Side-chain swaps in an antibody Fv modelled against a SET domain protein

An arginine set between two glycines in a loop was the most distinctive residue of the site on the target, a SET domain-containing protein from Gammaproteobacteria. Around it lay aromatic side chains, a strand bearing hydrophobic residues and an acid-rich stretch near the C-terminus. All structures here were predicted, and every outcome came from scoring a modelled interface rather than from an experiment.

Target sequence: MLLVAHYVDRSPIEGLGLYCARDLRAGEPVYRYDWRFVMVMSDAEVRALPEPMRESVLRYSFRGRGEARLTGAMYYCADDSRYMNHADQPSTLWIAERNEYVAARDLPAGSELTCDYRDFCEPEDCEFELR

Starting Fv: VH: EVQLVESGGGLVQPGGSLRLSCAASGYKIAETETHWVRQAPGKGLEWVARVIPVLDLTSYNQKFKGRFTLSVDNSKNTAYLQMNSLRAEDTAVYYCARRNLYWWGQGTLVTVSS VL: DIQMTQSPSSLSASVGDRVTITCRSSQSLLNYGGQYRLHWYQQKPGKAPKLLIYTASRLDSGVPSRFSGSGSGTDFTLTISSLQPEDFATYFCSQDLKLPYTFGQGTKVEIK

Binder residues carry H: or L: for the heavy or light chain, target residues have no prefix, and numbering is sequential along each chain. In the starting model, CDR-L1 lay against the R65 loop and F120, and CDR-H2 covered A26, G27 and I95. Salt bridges joined H:E31 to R105, H:R50 to E97, and H:R99 to D116 and D119. Each variant was made from the best design so far and compared with it.

Variant 1. H:R50S/L:G33I scored below the starting design and was dropped. H:R50 in CDR-H2 had paired with E97, while L:G33 in CDR-L1 had only grazed F62. The variant yielded no reliable pose, so its contacts were unknown. Serine is too short and lacks the charge to replace that salt bridge, a plausible cost, although the two swaps could not be separated.

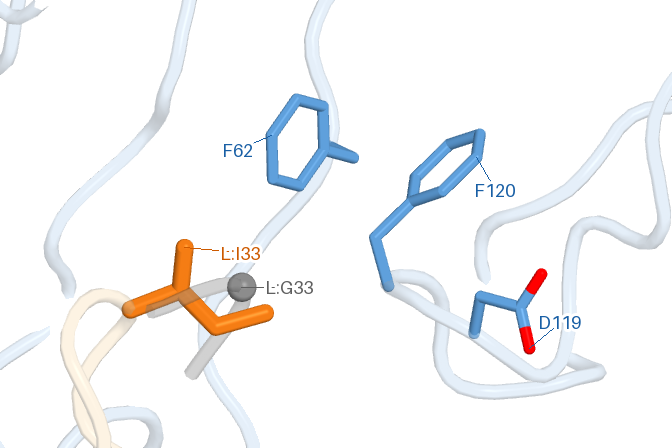
L:G33I near F62, D119 and F120, with the old side chain in gray, the new one in orange and target residues in blue. The close-ups each come from a single predicted structure, whose polar contacts are dashed; the text follows the consensus of the predictions, so the two can differ.

Variant 2. L:Q35E also scored below the starting design, which stayed in place. The CDR-L1 glutamine had rested against F120 and hydrogen-bonded to its backbone, whereas the glutamate version could not be placed with confidence. A negative charge may have been unwelcome so close to backbone carbonyls and the acidic D119.

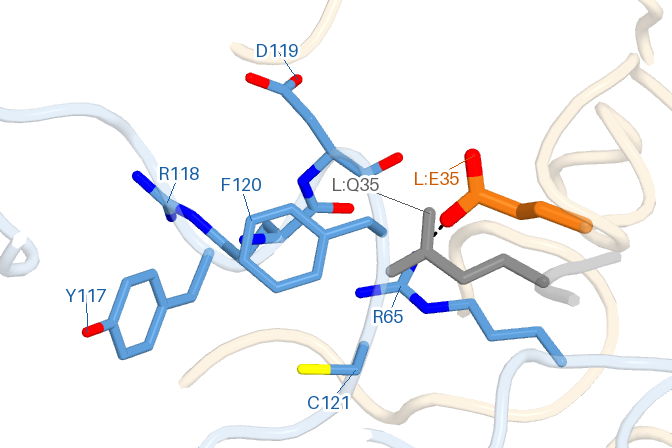
L:Q35E with R65, R118, D119 and F120.

Variant 3. L:Y54D scored about level with the starting design and was not kept. This framework tyrosine had packed on R118; the aspartate instead formed a salt bridge with R65, and the pose shifted. L:R58 gained contact with both arginines, but L:G34 lost its backbone hydrogen bond with R65 and L:Y36 no longer lay against that residue. The new charge pair apparently only offset what it displaced.

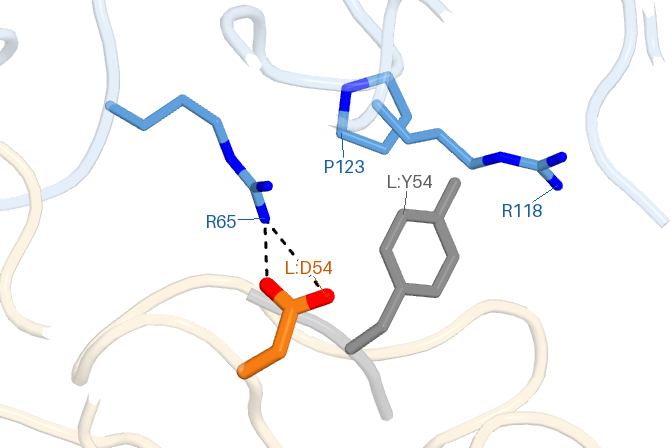
L:Y54D with R65, R118 and P123.

Variant 4. With H:A30M/L:R37K, the design scored below the starting Fv and was discarded. Both original residues had been marginal contacts, H:A30 in CDR-H1 with A104 and L:R37 in CDR-L1 with R118 and D119. No dependable pose emerged, and such faint contacts did not explain the decline.

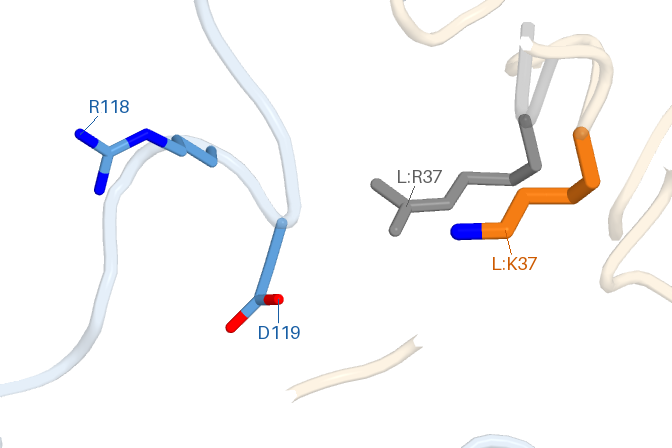
L:R37K beside R118 and D119.

Variant 5. H:R99Y/L:R58F scored below the starting design and was likewise set aside. H:R99 in CDR-H3 had packed on L93 and formed salt bridges with D116 and D119, while L:R58 in CDR-L2 had lain against E122 and P123. The model found no convincing placement for the variant. Both swaps removed positive charge facing acidic residues, so either or both could have been responsible.

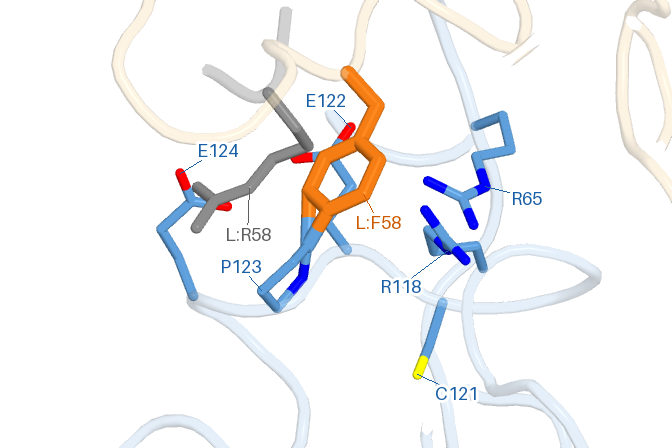
L:R58F with R118, E122, P123 and E124.

Variant 6. H:R50K/H:S59G made no clear difference, and the starting design was retained. Lysine preserved the salt bridge to E97, and neither serine nor glycine at H:59, also in CDR-H2, held a steady target contact. H:E33 came close to E97, a potentially repulsive pairing. The result suggested that H:50 could work with either long basic side chain.

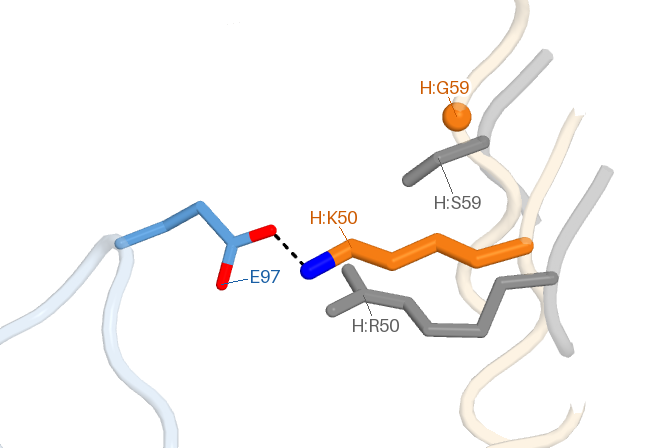
H:R50K/H:S59G with E97.

Variant 7. L:G33F/L:R58K scored above the starting design and became the best design so far. Where glycine had scarcely reached F62, phenylalanine packed against F62, W94 and F120. L:K58 kept the contacts with E122 and P123 and added a salt bridge to E124, although H:R99 lost its bridge to D116. Filling an aromatic patch and pairing with an acid were both plausible gains, but neither was tested alone.

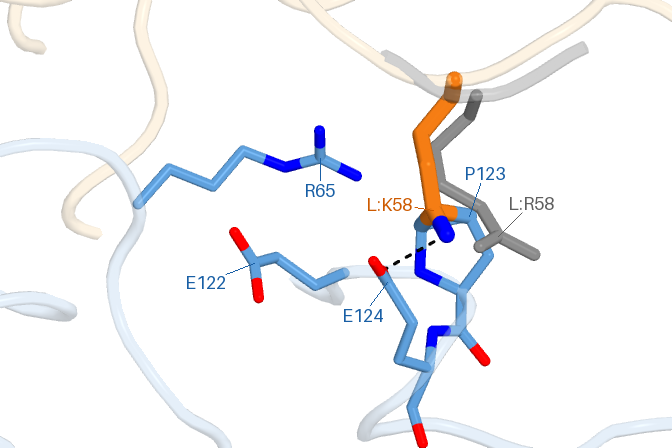
L:R58K with R65, E122, P123 and E124.

Variant 8. H:Y27D/L:G34N scored below variant 7 and was not adopted. In CDR-H1, aspartate packed on Q89, which the tyrosine had only brushed. L:N34 retained the glycine's backbone hydrogen bond with R65 and added packing and a hydrogen bond to Y75. Elsewhere, H:R99 traded D119 for D116, CDR-H3 gained bonds to the D88 and R118 backbones, H:V54 left A104, and L:K58 left E122. These mixed changes gave no clear reason for the drop.

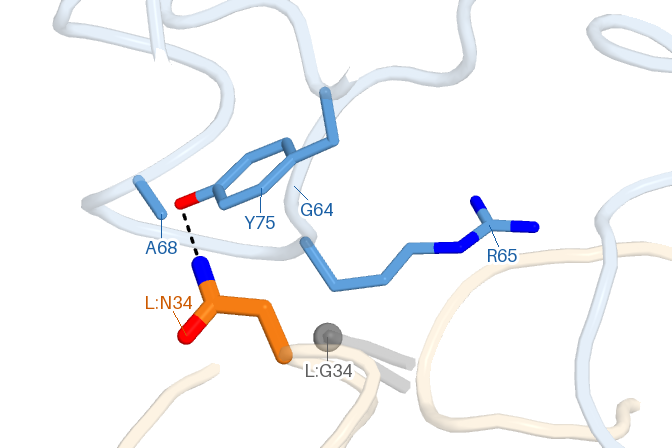
L:G34N with G64, R65, A68 and Y75.

Variant 9. The single swap L:T55F scored below the best design so far and was rejected. In variant 7, this CDR-L2 threonine had both touched R65 and hydrogen-bonded to it. Phenylalanine, which has no hydroxyl, packed on R118 instead. A small polar partner for R65 therefore seemed more valuable than an added ring against R118.

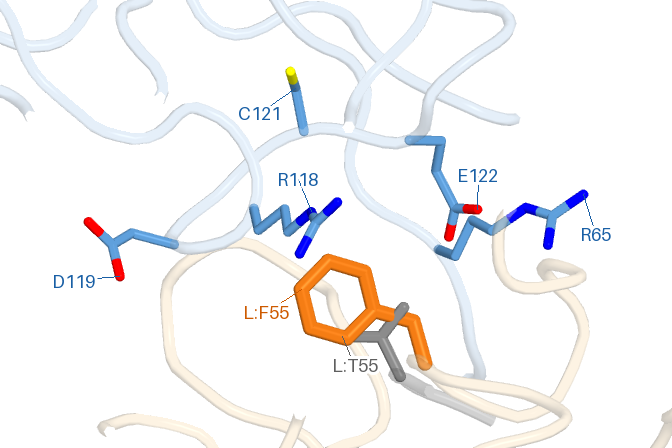
L:T55F with R65, R118 and D119.

Variant 10. H:V54T/L:Y36T scored far below variant 7, which remained the reference. H:V54 in CDR-H2 had covered A26, G27 and A104, and L:Y36 in CDR-L1 had lain along R65 and G66. The variant had no trustworthy pose. Placing a hydroxyl against a small nonpolar patch may have been costly, but the simultaneous change in CDR-L1 left the cause open.

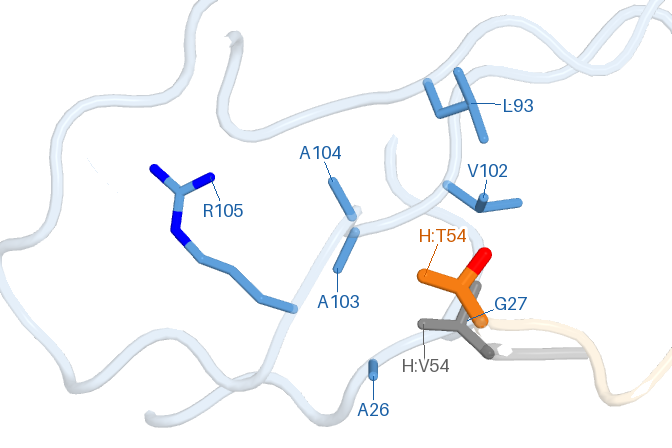
H:V54T with A26, G27 and A104.

Variant 11. L:Y32P scored above variant 7 and was carried forward. The CDR-L1 tyrosine had packed on the target's Y33 and N99 and hydrogen-bonded to N99; proline kept only the Y33 contact. However, L:N31 and L:R37 gained hydrogen bonds to the backbones of D119 and R118, respectively. Proline restricts backbone motion, so it may have helped by holding the loop in a shape that suited those bonds.

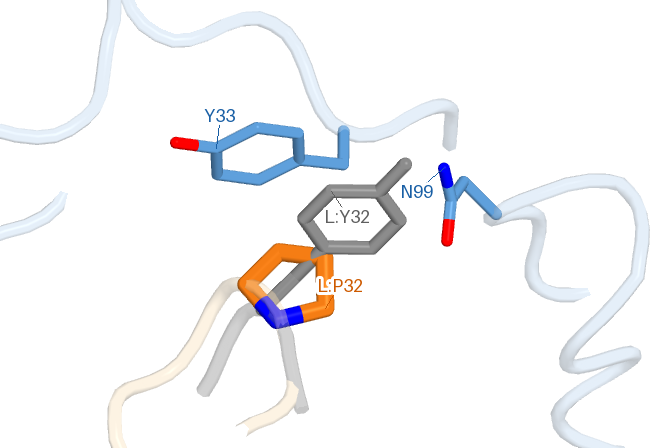
L:Y32P beside Y33 and N99.

Variant 12. H:T32D/L:L30I scored above variant 11, and both swaps were kept. H:32 in CDR-H1 made only glancing contact with L93 before and after. In CDR-L1, isoleucine packed on G66, whereas leucine had just skimmed R65. H:R99 gave up L93 and D119 but bonded to the D88 backbone, H:W103 reached R118, and the backbone bond to Q89 passed from H:G26 to H:K28. The gain could not be assigned to either swap or to a particular contact.

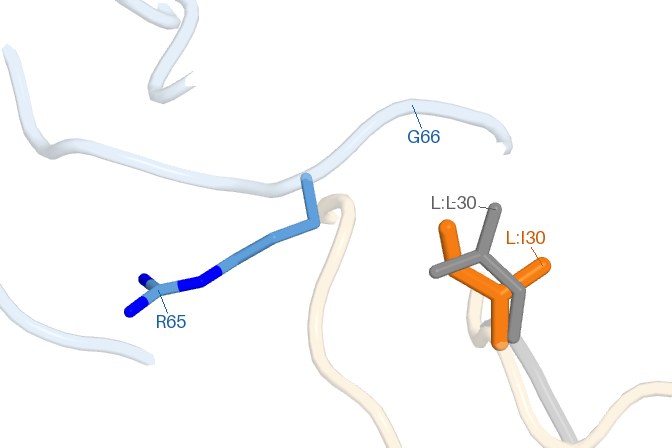
L:L30I beside R65 and G66.

Variant 13. H:E33I scored about the same as variant 12 and did not replace it. The CDR-H1 glutamate had hardly touched W94, while isoleucine packed on L93, a natural hydrophobic partner. H:Y102 gained contact with D116 and a hydrogen bond to D119, L:F33 reached V38, and H:K28 lost its bond to Q89. The extra packing brought no evident net benefit.

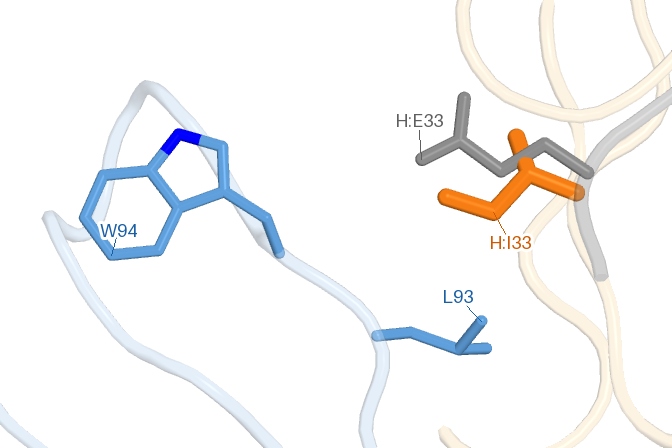
H:E33I beside L93 and W94.

Variant 14. L:P32I/L:Q35S left the outcome essentially unchanged, so variant 12 stood. L:I32 added W94 to the proline's contact with Y33. L:S35 still packed on F120 but lacked the hydrogen bond that glutamine had by then formed with the R63 backbone. L:K58 gained a salt bridge to D125 and L:N31 a bond to the D119 backbone, while contacts with R118, G66 and Y31 were lost elsewhere. Gains and losses appeared to balance, and neither proline nor glutamine was indispensable in this combination.

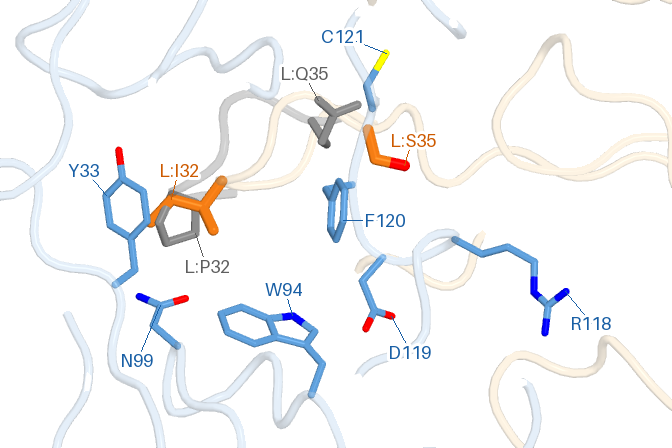
L:P32I/L:Q35S with Y33, W94, N99 and F120.

Variant 15. H:Y27T/H:D32S scored far below variant 12 and was abandoned. H:T27 formed a hydrogen bond to Q89, which tyrosine had barely met, and H:S32 stayed at the fringe of L93, as aspartate had. The pose shifted, breaking the bonds of H:K28 to Q89 and H:R98 to the D88 backbone, along with the packing of H:V54 on A104. As in variant 8, a smaller residue at H:27 accompanied a decline. The tyrosine may have supported the shape of CDR-H1, although it was never swapped alone.

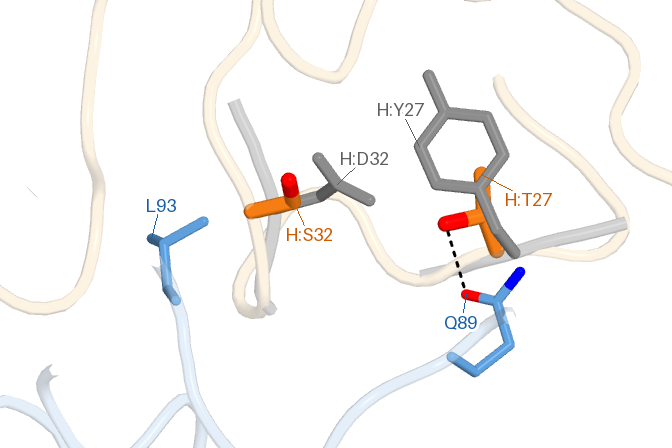
H:Y27T/H:D32S with Q89 and L93.

Variant 16. H:E33I/L:Y36P scored above variant 12 and was adopted. H:I33 again packed on L93. L:P36 kept the tyrosine's contact with R65 but not its hydrogen bond to the G66 backbone. H:N100 and H:Y102 gained hydrogen bonds to D119, and H:Y102 also bonded to the R118 backbone, while individual contacts with Q89, A104 and G66 disappeared. Because H:E33I alone had been neutral, the gain pointed to L:Y36P, perhaps through a stiffer CDR-L1, either by itself or together with the isoleucine.

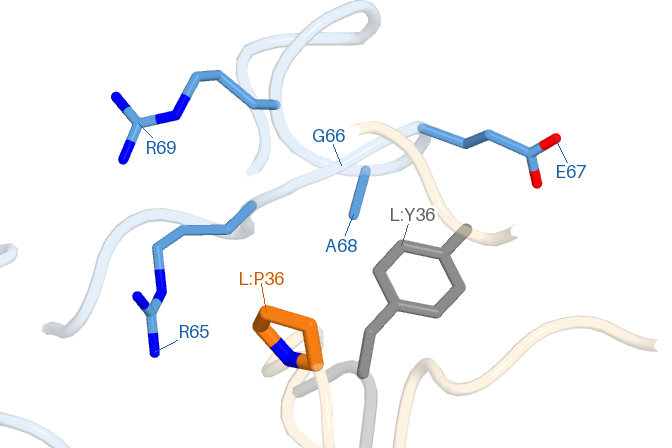
L:Y36P with R65, G66 and E67.

Variant 16 was the best design overall. It carried H:T32D/H:E33I/L:L30I/L:Y32P/L:G33F/L:Y36P/L:R58K, scored far above the starting Fv and had a confidently predicted interface.

Final Fv: VH: EVQLVESGGGLVQPGGSLRLSCAASGYKIAEDITHWVRQAPGKGLEWVARVIPVLDLTSYNQKFKGRFTLSVDNSKNTAYLQMNSLRAEDTAVYYCARRNLYWWGQGTLVTVSS VL: DIQMTQSPSSLSASVGDRVTITCRSSQSLINPFGQPRLHWYQQKPGKAPKLLIYTASKLDSGVPSRFSGSGSGTDFTLTISSLQPEDFATYFCSQDLKLPYTFGQGTKVEIK

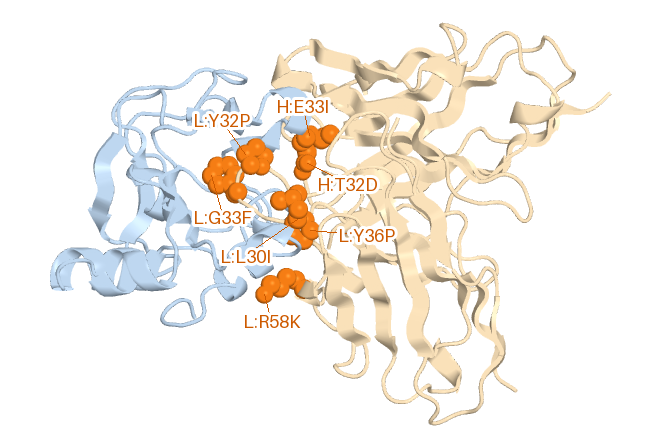
The final complex, with the target in pale blue, the binder in pale orange and side chains that differ from the start as orange spheres.

Taken together, the predictions favored a light chain that surrounded R65, with the L:G34 backbone and the small or neutral polar residues L:Q35, L:T55 and L:S57 supplying hydrogen bonds. They favored an aromatic ring at L:33, which ended among Y31, Y33, V38 and F120, and proline at L:36 and L:32, though isoleucine was tolerated at the latter in one pairing. R118 and D119 were held by L:R37, L:Y54, L:D60 and the polar and aromatic residues H:N100, H:Y102 and H:W103. The best models kept basic side chains at H:50 for E97, H:99 for D116 and L:58 beside E122 and E124, with an acid at H:31 for R105. Aliphatic residues at H:33, H:52, H:54 and H:55 covered L93, I95, A26 and G27.

The clearest swaps to avoid, each tested alone, were glutamate at L:35 and phenylalanine at L:55. Paired swaps gave weaker grounds for avoiding the loss of those basic side chains, a smaller residue at H:27, or threonines at H:54 and L:36 together. A new local contact was not enough to improve predicted binding, and it often came with losses elsewhere in the interface.